The target is a protein from the feather stars (Comatulida) that resembles LAMTOR5, a subunit of the Ragulator complex; the sequence may cover only one domain. The binder is an antibody Fv, and numbering runs sequentially along each chain shown, not by an antibody scheme. All structures and outcomes here are computed, not measured.

Target: MEGELDIQLDKTMNAPGVTGVICTDQQGLCLGVKGESLSQSAGLVTGLAQQAALLSSDGSKVPVVCLEYEKGNILIKSEKGVSMAVRKVKL

Starting Fv: VH: EVQLVQSGAEVKKPGESLKISCKGSGYTFTDSYIGWVRQMPGKGLEWMGVINVRYGVTRYSPSFQGQVTISADKSISTAYLQWSSLKASDTAMYYCARSPMNYYPYNQYNGMDVWGKGTTVTVSS VL: QSVLTQPPSASGTPGQRVTISCSGSSSNIGLNGGYWYQQLPGTAPKLFIYRGNKRASGVPDRFSGSKSGTSASLAISGLRSEDEADYYCAAQDIFSARDVFGTGTKVTVL

The predicted pose of the binder on its target:
């Protein structure tokens, strides 16, 4: 289980423009982090994902959260009690 | 039935080590958090920390960071609370409690829904 | 180290409504709402209310929770002698990945 998560983080880090990735759980614990340190952002990642889920009328899906910046973005996606945030720069 | 069975009462001297246990049954232990709560005699509840059982990741209250160790053994569905050197001020009731992981449709915390009966720890000379 | 503030006691006669306040912060109760635990004498706590206003399984509907700003409230309508217990609010601080309990309120049925 932990090894599968680590493999997934490594795959994500290999994608073009990705500079950092963090994976968090339902209580805001950091499950893993790679690249540019996002470790202090674990609770923010979980908190944003949880608040975004309240916009879903049936609560069945957690929306993807995209934070757009001039130089890149942060994408937050949640599945099965885990949230992943990916920091990307524009190439 | 979902249960948390805690180890029996302990009487110890200052400076001794101690490891108390919390065994879960009736559910998938790795789909949960186990929290530990102290209650000193005649006092309120104090959150000590938590373990994400699936991933083994812990978090401690600042008051307990470095004072105790929380761990789990998935193979026997058991969480542990451990002291390397007990103090008289550690005399208290210690509860373990479960919070289930909420996979679908929600990624939200629903509190500690199942509690053990507690382990009394007495530390005196 | 943060703690949620509750009145030390509350009382009422059978059939009355009793409310218990719980002062928290924008990062805990203000964001996620309060949680409430009942502790009968000599027993482990039991979850009654979660995420502000949701009742746990088996909890009578005369127990209700609410939130206003950074404060939580537990209301017991139709007070009964078996409701005499200690009540603790709790909150999640997702940003620090920590929970916190309130100071506790002893409810007495007169």
């Amino acid at each position: 289980m932990e090894g599968e998560l680590d493999i997934q983080l490594d795959k994500t880090m290999n994608a073009p423009g990705v500079t950092g990735v963090i994976c968090t759980d339902q209580q805001g614990l950091c499950l893993g982090v790679k690249g540019e340190s996002l470790s202090q952002s674990a609770g923010l990642v979980t908190g944003l994902a949880q608040q975004a889920a309240l916009l879903s009328s049936d609560g069945s899906k957690v929306p993807v959260v995209c934070l757009e910046y001039e130089k890149g973005n942060i994408l937050i996606k949640s599945e099965k009690g885990v949230s992943m945030a990916v920091r990307k720069v524009k190439l | 039935e979902v249960q948390l069975v805690q180890s029996g009462a302990e009487v110890k001297k200052p400076g001794e080590s101690l490891k108390i246990s919390c065994k879960g049954s009736g559910y998938t232990f790795t789909d949960s958090y186990i929290g530990w709560v102290r209650q000193m005699p005649g006092k309120g509840l104090e959150w000590m920390g938590v373990i994400n059982v699936r991933y083994g990741v812990t978090r401690y209250s600042p008051s307990f960071q470095g004072q105790v160790t929380i761990s789990a053994d998935k193979s026997i569905s058991t969480a542990y609370l451990q002291w390397s050197s007990l103090k008289a001020s550690d005399t208290a009731m210690y509860y373990c409690a479960r919070s289930p992981m909420n996979y679908y449709p929600y990624n939200q915390y629903n509190g500690m829904d199942v509690w053990g009966k507690g382990t009394t720890v007495t530390v005196s000379s | 180290q943060s703690v949620l503030t509750q009145p030390p006691s509350a009382s009422g006669t059978p059939g009355q409504r009793v409310t218990i306040s719980c002062s928290g912060s924008s990062s805990n109760i203000g964001l996620n709402g309060g949680y409430w635990y009942q502790q009968l004498p000599g027993t482990a706590p039991k979850l009654f209310i979660y995420r502000g206003n949701k009742r746990a399984s088996g909890v009578p509907d005369r127990f209700s929770g609410s939130k206003s700003g950074t404060s939580a409230s537990l209301a017991i309508s139709g007070l009964r002698s078996e409701d005499e217990a200690d009540y603790y609010c709790a909150a999640q601080d997702i940003f620090s990945a920590r929970d916190v309990f309130g100071t506790g309120t002893k409810v007495t049925v007169l």

The site centers on a target loop, D25 to C30. Around it lie a helical face from G43 to L54, a nonpolar patch formed by M1, L5 and L31, and the loops bearing G59, V62 and G81. Initially, heavy-chain CDR-H1 and CDR-H2 meet the central loop and the patch, CDR-H3 reaches toward Q50 and G81, and the light chain lies along the helix. Binder residues carry their chain name below; all others belong to the target. Each mutant is built on, and compared with, the best design so far, the incumbent.

The mutant with L to V at light-chain position 31 shows much reduced predicted binding. This CDR-L1 leucine rests against Q51 on the helix, which the shorter valine only grazes. Light-chain I94 also leaves Q27 and G28, so the lost reach may unsettle the neighboring loop.

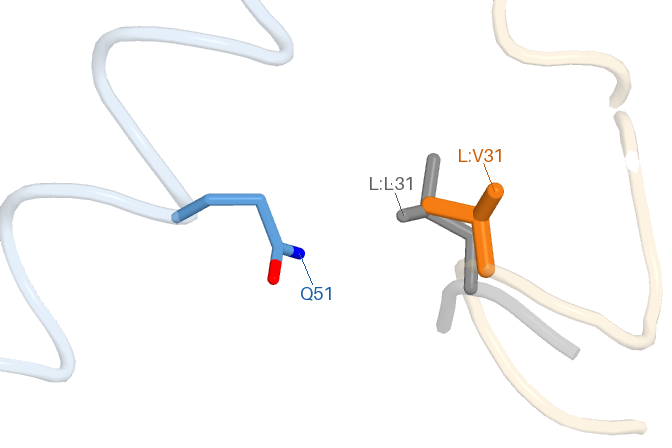
Light-chain L to V at position 31 beside Q51, with the old side chain gray, the new one orange and target residues blue. Throughout, dashed lines are the polar contacts of just the one model drawn; the discussion ignores those that don't recur across predictions.

Changing Y to R at heavy-chain position 55 should make binding much weaker. The CDR-H2 tyrosine covers M1, E2, L5 and L31, a largely greasy surface that plausibly suits a ring better than a charge. The arginine mutant cannot be placed reliably, so its contacts are unknown.

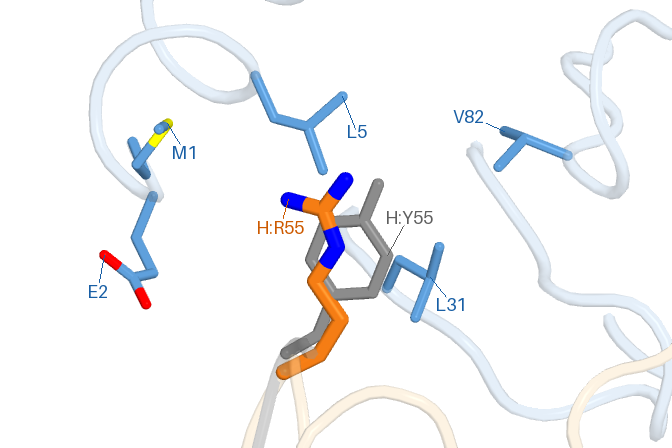
Heavy-chain Y to R at position 55, with target M1, E2, L5 and L31.

I to T at light-chain position 94 makes no real difference to predicted binding. In CDR-L3, the isoleucine lies against Q27, G28 and T46, whereas threonine just brushes G43 and G47. That packing seems dispensable here, but nothing is gained and the incumbent stays.

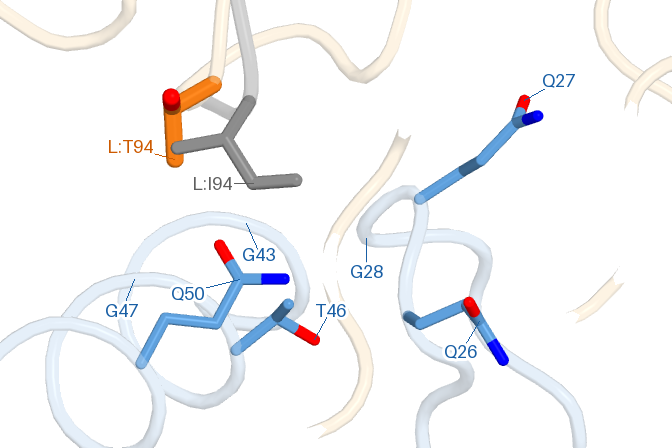
Light-chain I to T at position 94, with target Q27, G28, G43, T46 and G47.

Two changes together, N to L at heavy-chain position 107 and F to L at light-chain position 95, are predicted to help binding. The CDR-H3 leucine gives up asparagine's hydrogen bond to the G81 backbone but keeps its own backbone bond to Q50, and nestles among Q26, A49, Q50, V62 and G81. Filling this partly nonpolar hollow is a likely benefit, though this mutant cannot separate the changes. Light-chain L95 keeps L44 and releases G43. Both are carried forward.

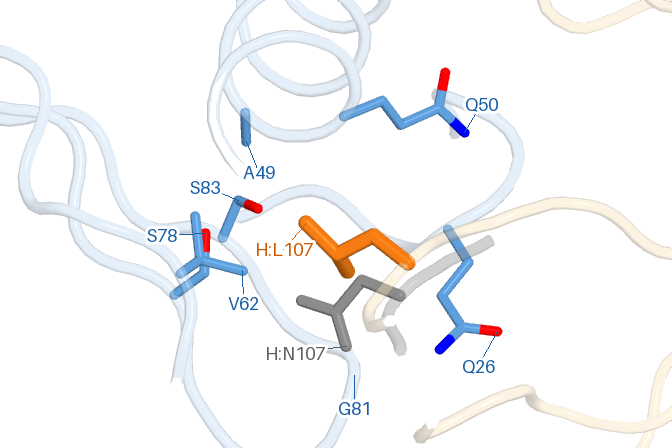
Heavy-chain N to L at position 107, with target Q26, A49, Q50, V62 and G81.

The mutant combining R to I at heavy-chain position 59 with L to I at light-chain position 95 shows greatly reduced binding in the model. The new side chains still meet L29 and L44, respectively, so the direct contacts explain little. Elsewhere, heavy-chain Y106 loses hydrogen bonds to the K80 and G81 backbone.

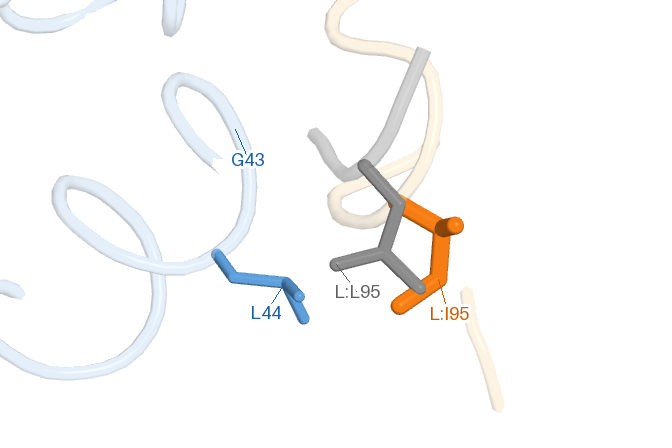
Light-chain L to I at position 95, with target G43 and L44.

Introducing Y to Q at heavy-chain position 106 should make binding tighter. The tyrosine lies against V62 and S78 to K80 and bonds to the backbone there. Glutamine retains the bonds to K80 and G81, adds one to the S60 backbone, and pairs its main chain with G59. A flexible amide may bridge these two loops more easily. Light-chain N32 also gains a bond to Q50, and this becomes the incumbent.

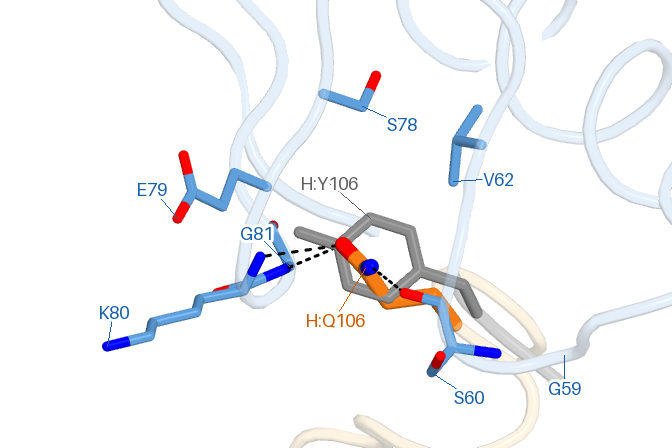
Heavy-chain Y to Q at position 106, with target G59, S60, V62, K80 and G81.

Heavy-chain Y to I at position 33, Y to P at 55 and Y to M at 104, with light-chain D to V at 99, make predicted binding far weaker. Heavy-chain I33 keeps Q27 but cannot supply tyrosine's hydrogen bond to D25. Heavy-chain P55 only skims the nonpolar patch, and heavy-chain M104 loosens from G59 and S60. Light-chain position 99 contributes little contact either way. The lost rings probably matter, but blame cannot be apportioned.

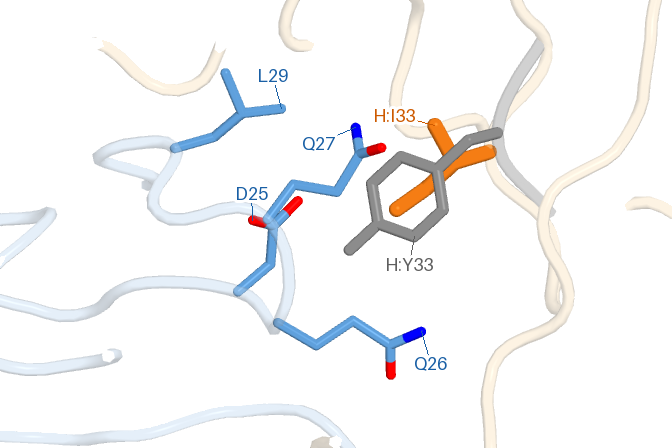
Heavy-chain Y to I at position 33, with target D25, Q26 and Q27.

The change from L to F at light-chain position 31 is expected to hurt binding badly. Leucine now only grazes Q51, while phenylalanine presses on both G47 and Q51. However, heavy-chain Q106 loses its hold on G59, S60 and V62, perhaps because the ring shifts the Fv. Both a smaller and a larger residue have now fared worse than leucine.

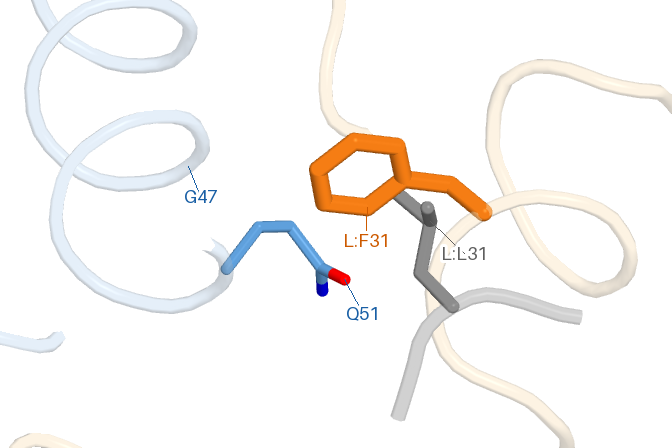
Light-chain L to F at position 31, with target G47 and Q51.

The light-chain mutant with I to V at position 94 and L to F at 95 shows sharply reduced predicted binding. Valine keeps Q27 and T46 but drops G28, G47 and Q50, while phenylalanine regains G43. Light-chain N32 and light-chain Q92 both lose hydrogen bonds to Q50. Since threonine was tolerated at light-chain position 94 in the starting design, smaller size alone is an unconvincing explanation.

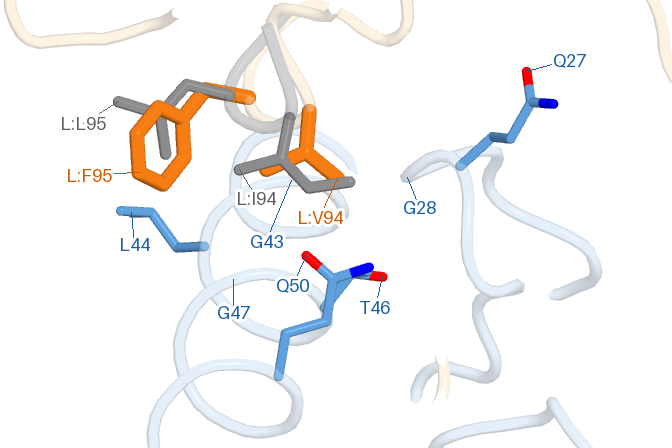
Light-chain I to V at position 94 and L to F at 95, with target Q27, G43, L44, T46 and Q50.

Adding T to F at heavy-chain position 58 and Q to Y at light-chain position 92 should weaken binding considerably. Heavy-chain position 58 hardly reaches L29 with either residue. The light-chain tyrosine trades glutamine's bonds to Q50 and the Q26 backbone for packing and a backbone bond at Q27. Meanwhile CDR-H3 contacts with G59 and S60 are disturbed, and either change could be responsible.

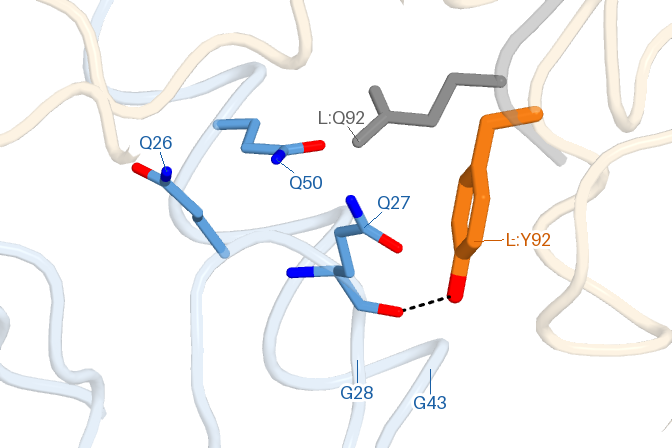
Light-chain Q to Y at position 92, with target Q26, Q27 and Q50.

Q to P at heavy-chain position 106 makes modelled binding weaker. Glutamine's bonds to the G59 and G81 loops vanish, and proline lies against L54 instead, while heavy-chain P105 moves onto S60 to V62. Consecutive prolines probably force CDR-H3 into a less suitable shape.

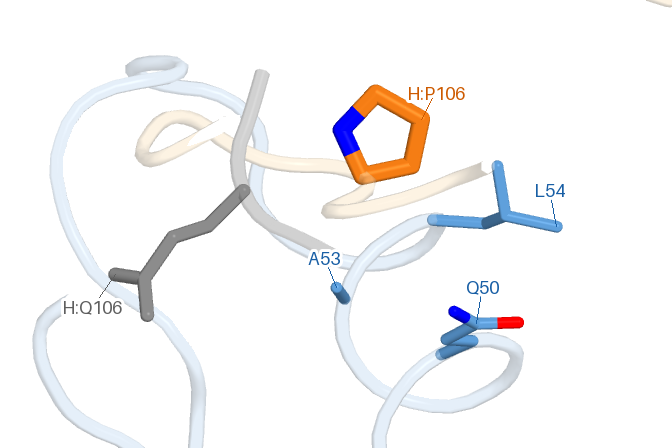
Heavy-chain Q to P at position 106, with the old binder laid onto the new pose near target Q50, A53 and L54.

The change from I to P at light-chain position 94 is predicted to hurt binding. Isoleucine spans the central loop and the helix, which proline touches only lightly, and light-chain Q92 loses its bond to Q50. Threonine also made light contact without penalty, so backbone restriction may be the problem.

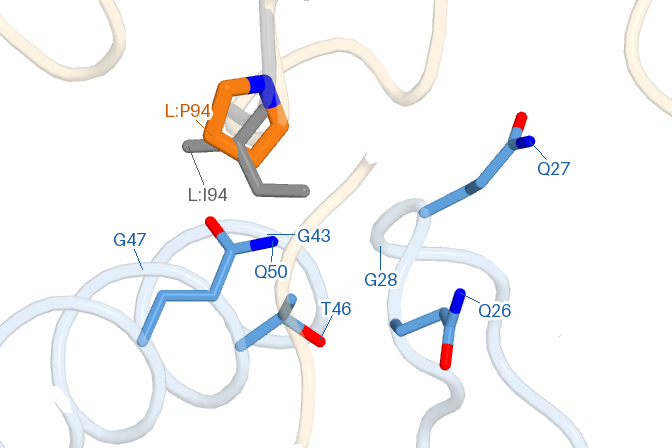
Light-chain I to P at position 94, with target Q27, G28, T46, G47 and Q50.

The mutant carrying heavy-chain S to R at position 99, Y to V at 104 and Y to D at 109, plus light-chain N to G at 32, shows reduced predicted binding. The arginine, like serine, scarcely meets Q27. The other changes remove packing on G59 and S60, packing on Q27, and hydrogen bonds to Q50 and Q51, respectively. These losses probably add up, though none is isolated.

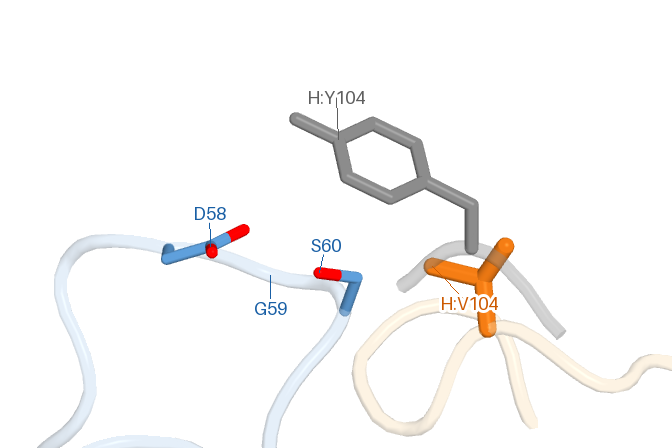
Heavy-chain Y to V at position 104, with target D58, G59 and S60.

Putting V to M at position 57 and R to I at 59 into the heavy chain should make binding much weaker. Valine touches both L29 and L31, methionine only L31. Isoleucine still meets L29, but CDR-H3 loses contacts with Q26. Both mutants containing heavy-chain I59 fare very poorly, which casts suspicion on it, although it never appears alone.

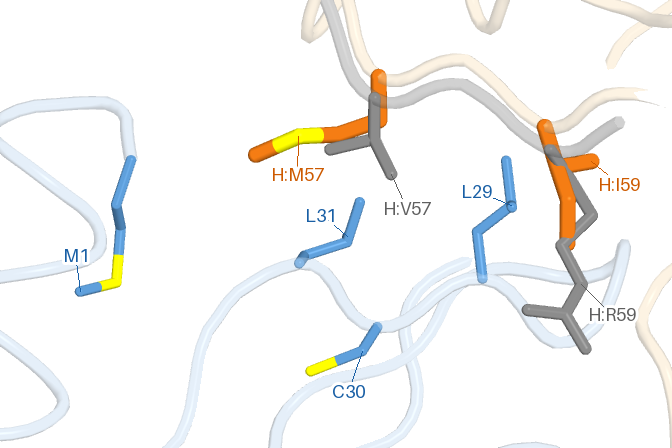
Heavy-chain V to M at position 57 and R to I at 59, with target L29 and L31.

L to N at heavy-chain position 107, restoring the starting residue, weakens predicted binding. Asparagine recovers its bond to the G81 backbone but gives up packing on A49, Q50 and V62, and heavy-chain Q106 loses its bonds to G59 and S60. This isolates leucine's advantage and suggests that filling the hollow is worth more than the polar bond.

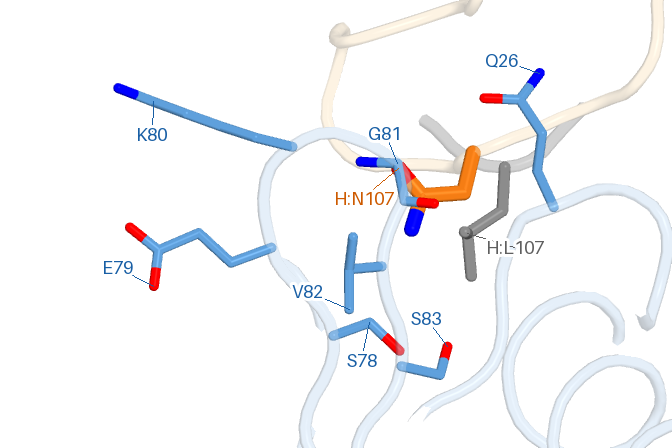
Heavy-chain L to N at position 107, with target Q26, S78 and G81.

Heavy-chain Y to W at position 33, Y to N at 103 and Q to F at 106, with light-chain Q to H at 92, are predicted to help binding. Tryptophan preserves the D25 hydrogen bond and covers D25 to Q27 with a broader ring. Histidine swaps bonds to Q26 and Q50 for packing and a backbone bond at Q27. Heavy-chain N103 leaves K80 and heavy-chain F106 makes no lasting contact, so the glutamine's network is evidently not essential. Heavy-chain L107 gains S78, and heavy-chain R54 gains M1. The contacts do not clearly explain the improvement, and all four changes enter the incumbent together.

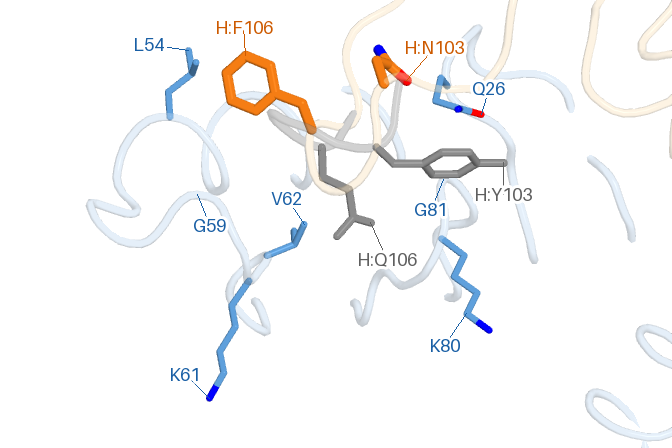
Heavy-chain Q to F at position 106 and Y to N at 103, with target G59, V62, K80 and G81.

The mutant with heavy-chain Y to F at position 55, P to V at 105 and Y to I at 109, plus light-chain L to V at 31, shows much reduced predicted binding. The original residues touch the nonpolar patch, G59, Q27 and, faintly, Q51. No trustworthy arrangement emerges for the mutant. The light-chain valine was already damaging alone, so the heavy-chain changes cannot be judged individually.

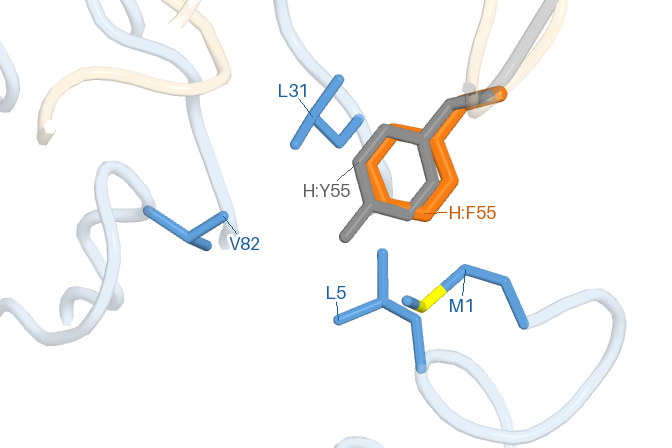
Heavy-chain Y to F at position 55, with the mutant laid onto the earlier design's pose beside target M1, L5 and L31.

Changing Y to K at heavy-chain position 109 should make binding weaker. Lysine still lies against Q27, but heavy-chain L107 loses A49 and its backbone bond to Q50. The tyrosine ring may help brace CDR-H3 in a way that a flexible, charged side chain cannot.

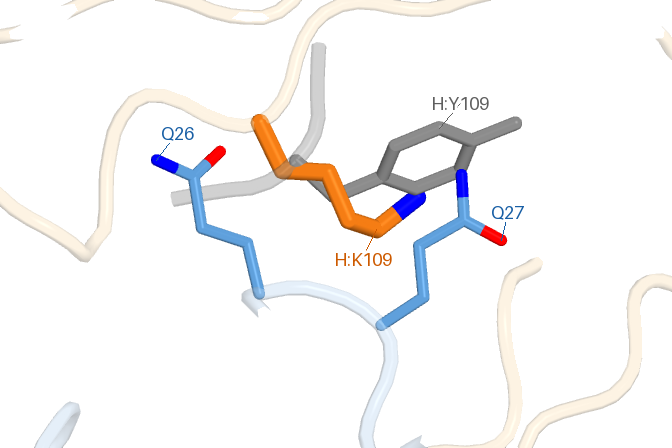
Heavy-chain Y to K at position 109, with target Q26 and Q27.

The best design overall differs from the start by heavy-chain W33, N103, F106 and L107, and light-chain H92 and L95. Its modelled interface is confident, and it is predicted to bind far better than the starting Fv.

Final Fv: VH: EVQLVQSGAEVKKPGESLKISCKGSGYTFTDSWIGWVRQMPGKGLEWMGVINVRYGVTRYSPSFQGQVTISADKSISTAYLQWSSLKASDTAMYYCARSPMNNYPFLQYNGMDVWGKGTTVTVSS VL: QSVLTQPPSASGTPGQRVTISCSGSSSNIGLNGGYWYQQLPGTAPKLFIYRGNKRASGVPDRFSGSKSGTSASLAISGLRSEDEADYYCAAHDILSARDVFGTGTKVTVL

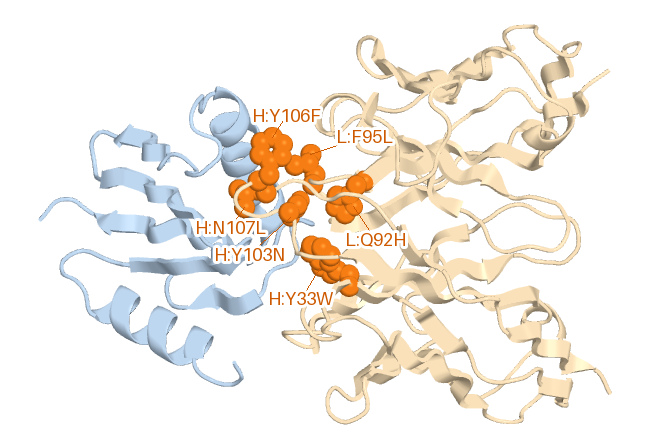
The final complex, with the target pale blue, the binder pale orange and side chains that differ from the start as orange spheres.

For this target, the predictions favor covering the central loop and anchoring on either side. Heavy-chain position 33 suits an aromatic residue that can hydrogen-bond to D25, alongside heavy-chain N52, while heavy-chain Y109 and light-chain H92 lie against Q27. The best-supported gain is leucine at heavy-chain position 107, in the hollow by A49, Q50 and V62. Heavy-chain Y55 suits the nonpolar patch, with heavy-chain V57 and R59 over L29. Along the helix, the favored designs keep leucine at light-chain positions 31 and 95.

The predictions argue against arginine at heavy-chain position 55, lysine at heavy-chain position 109, valine or phenylalanine at light-chain position 31, and proline at heavy-chain position 106 or light-chain position 94. Extra contact at one position is not enough if the rest of the interface loosens.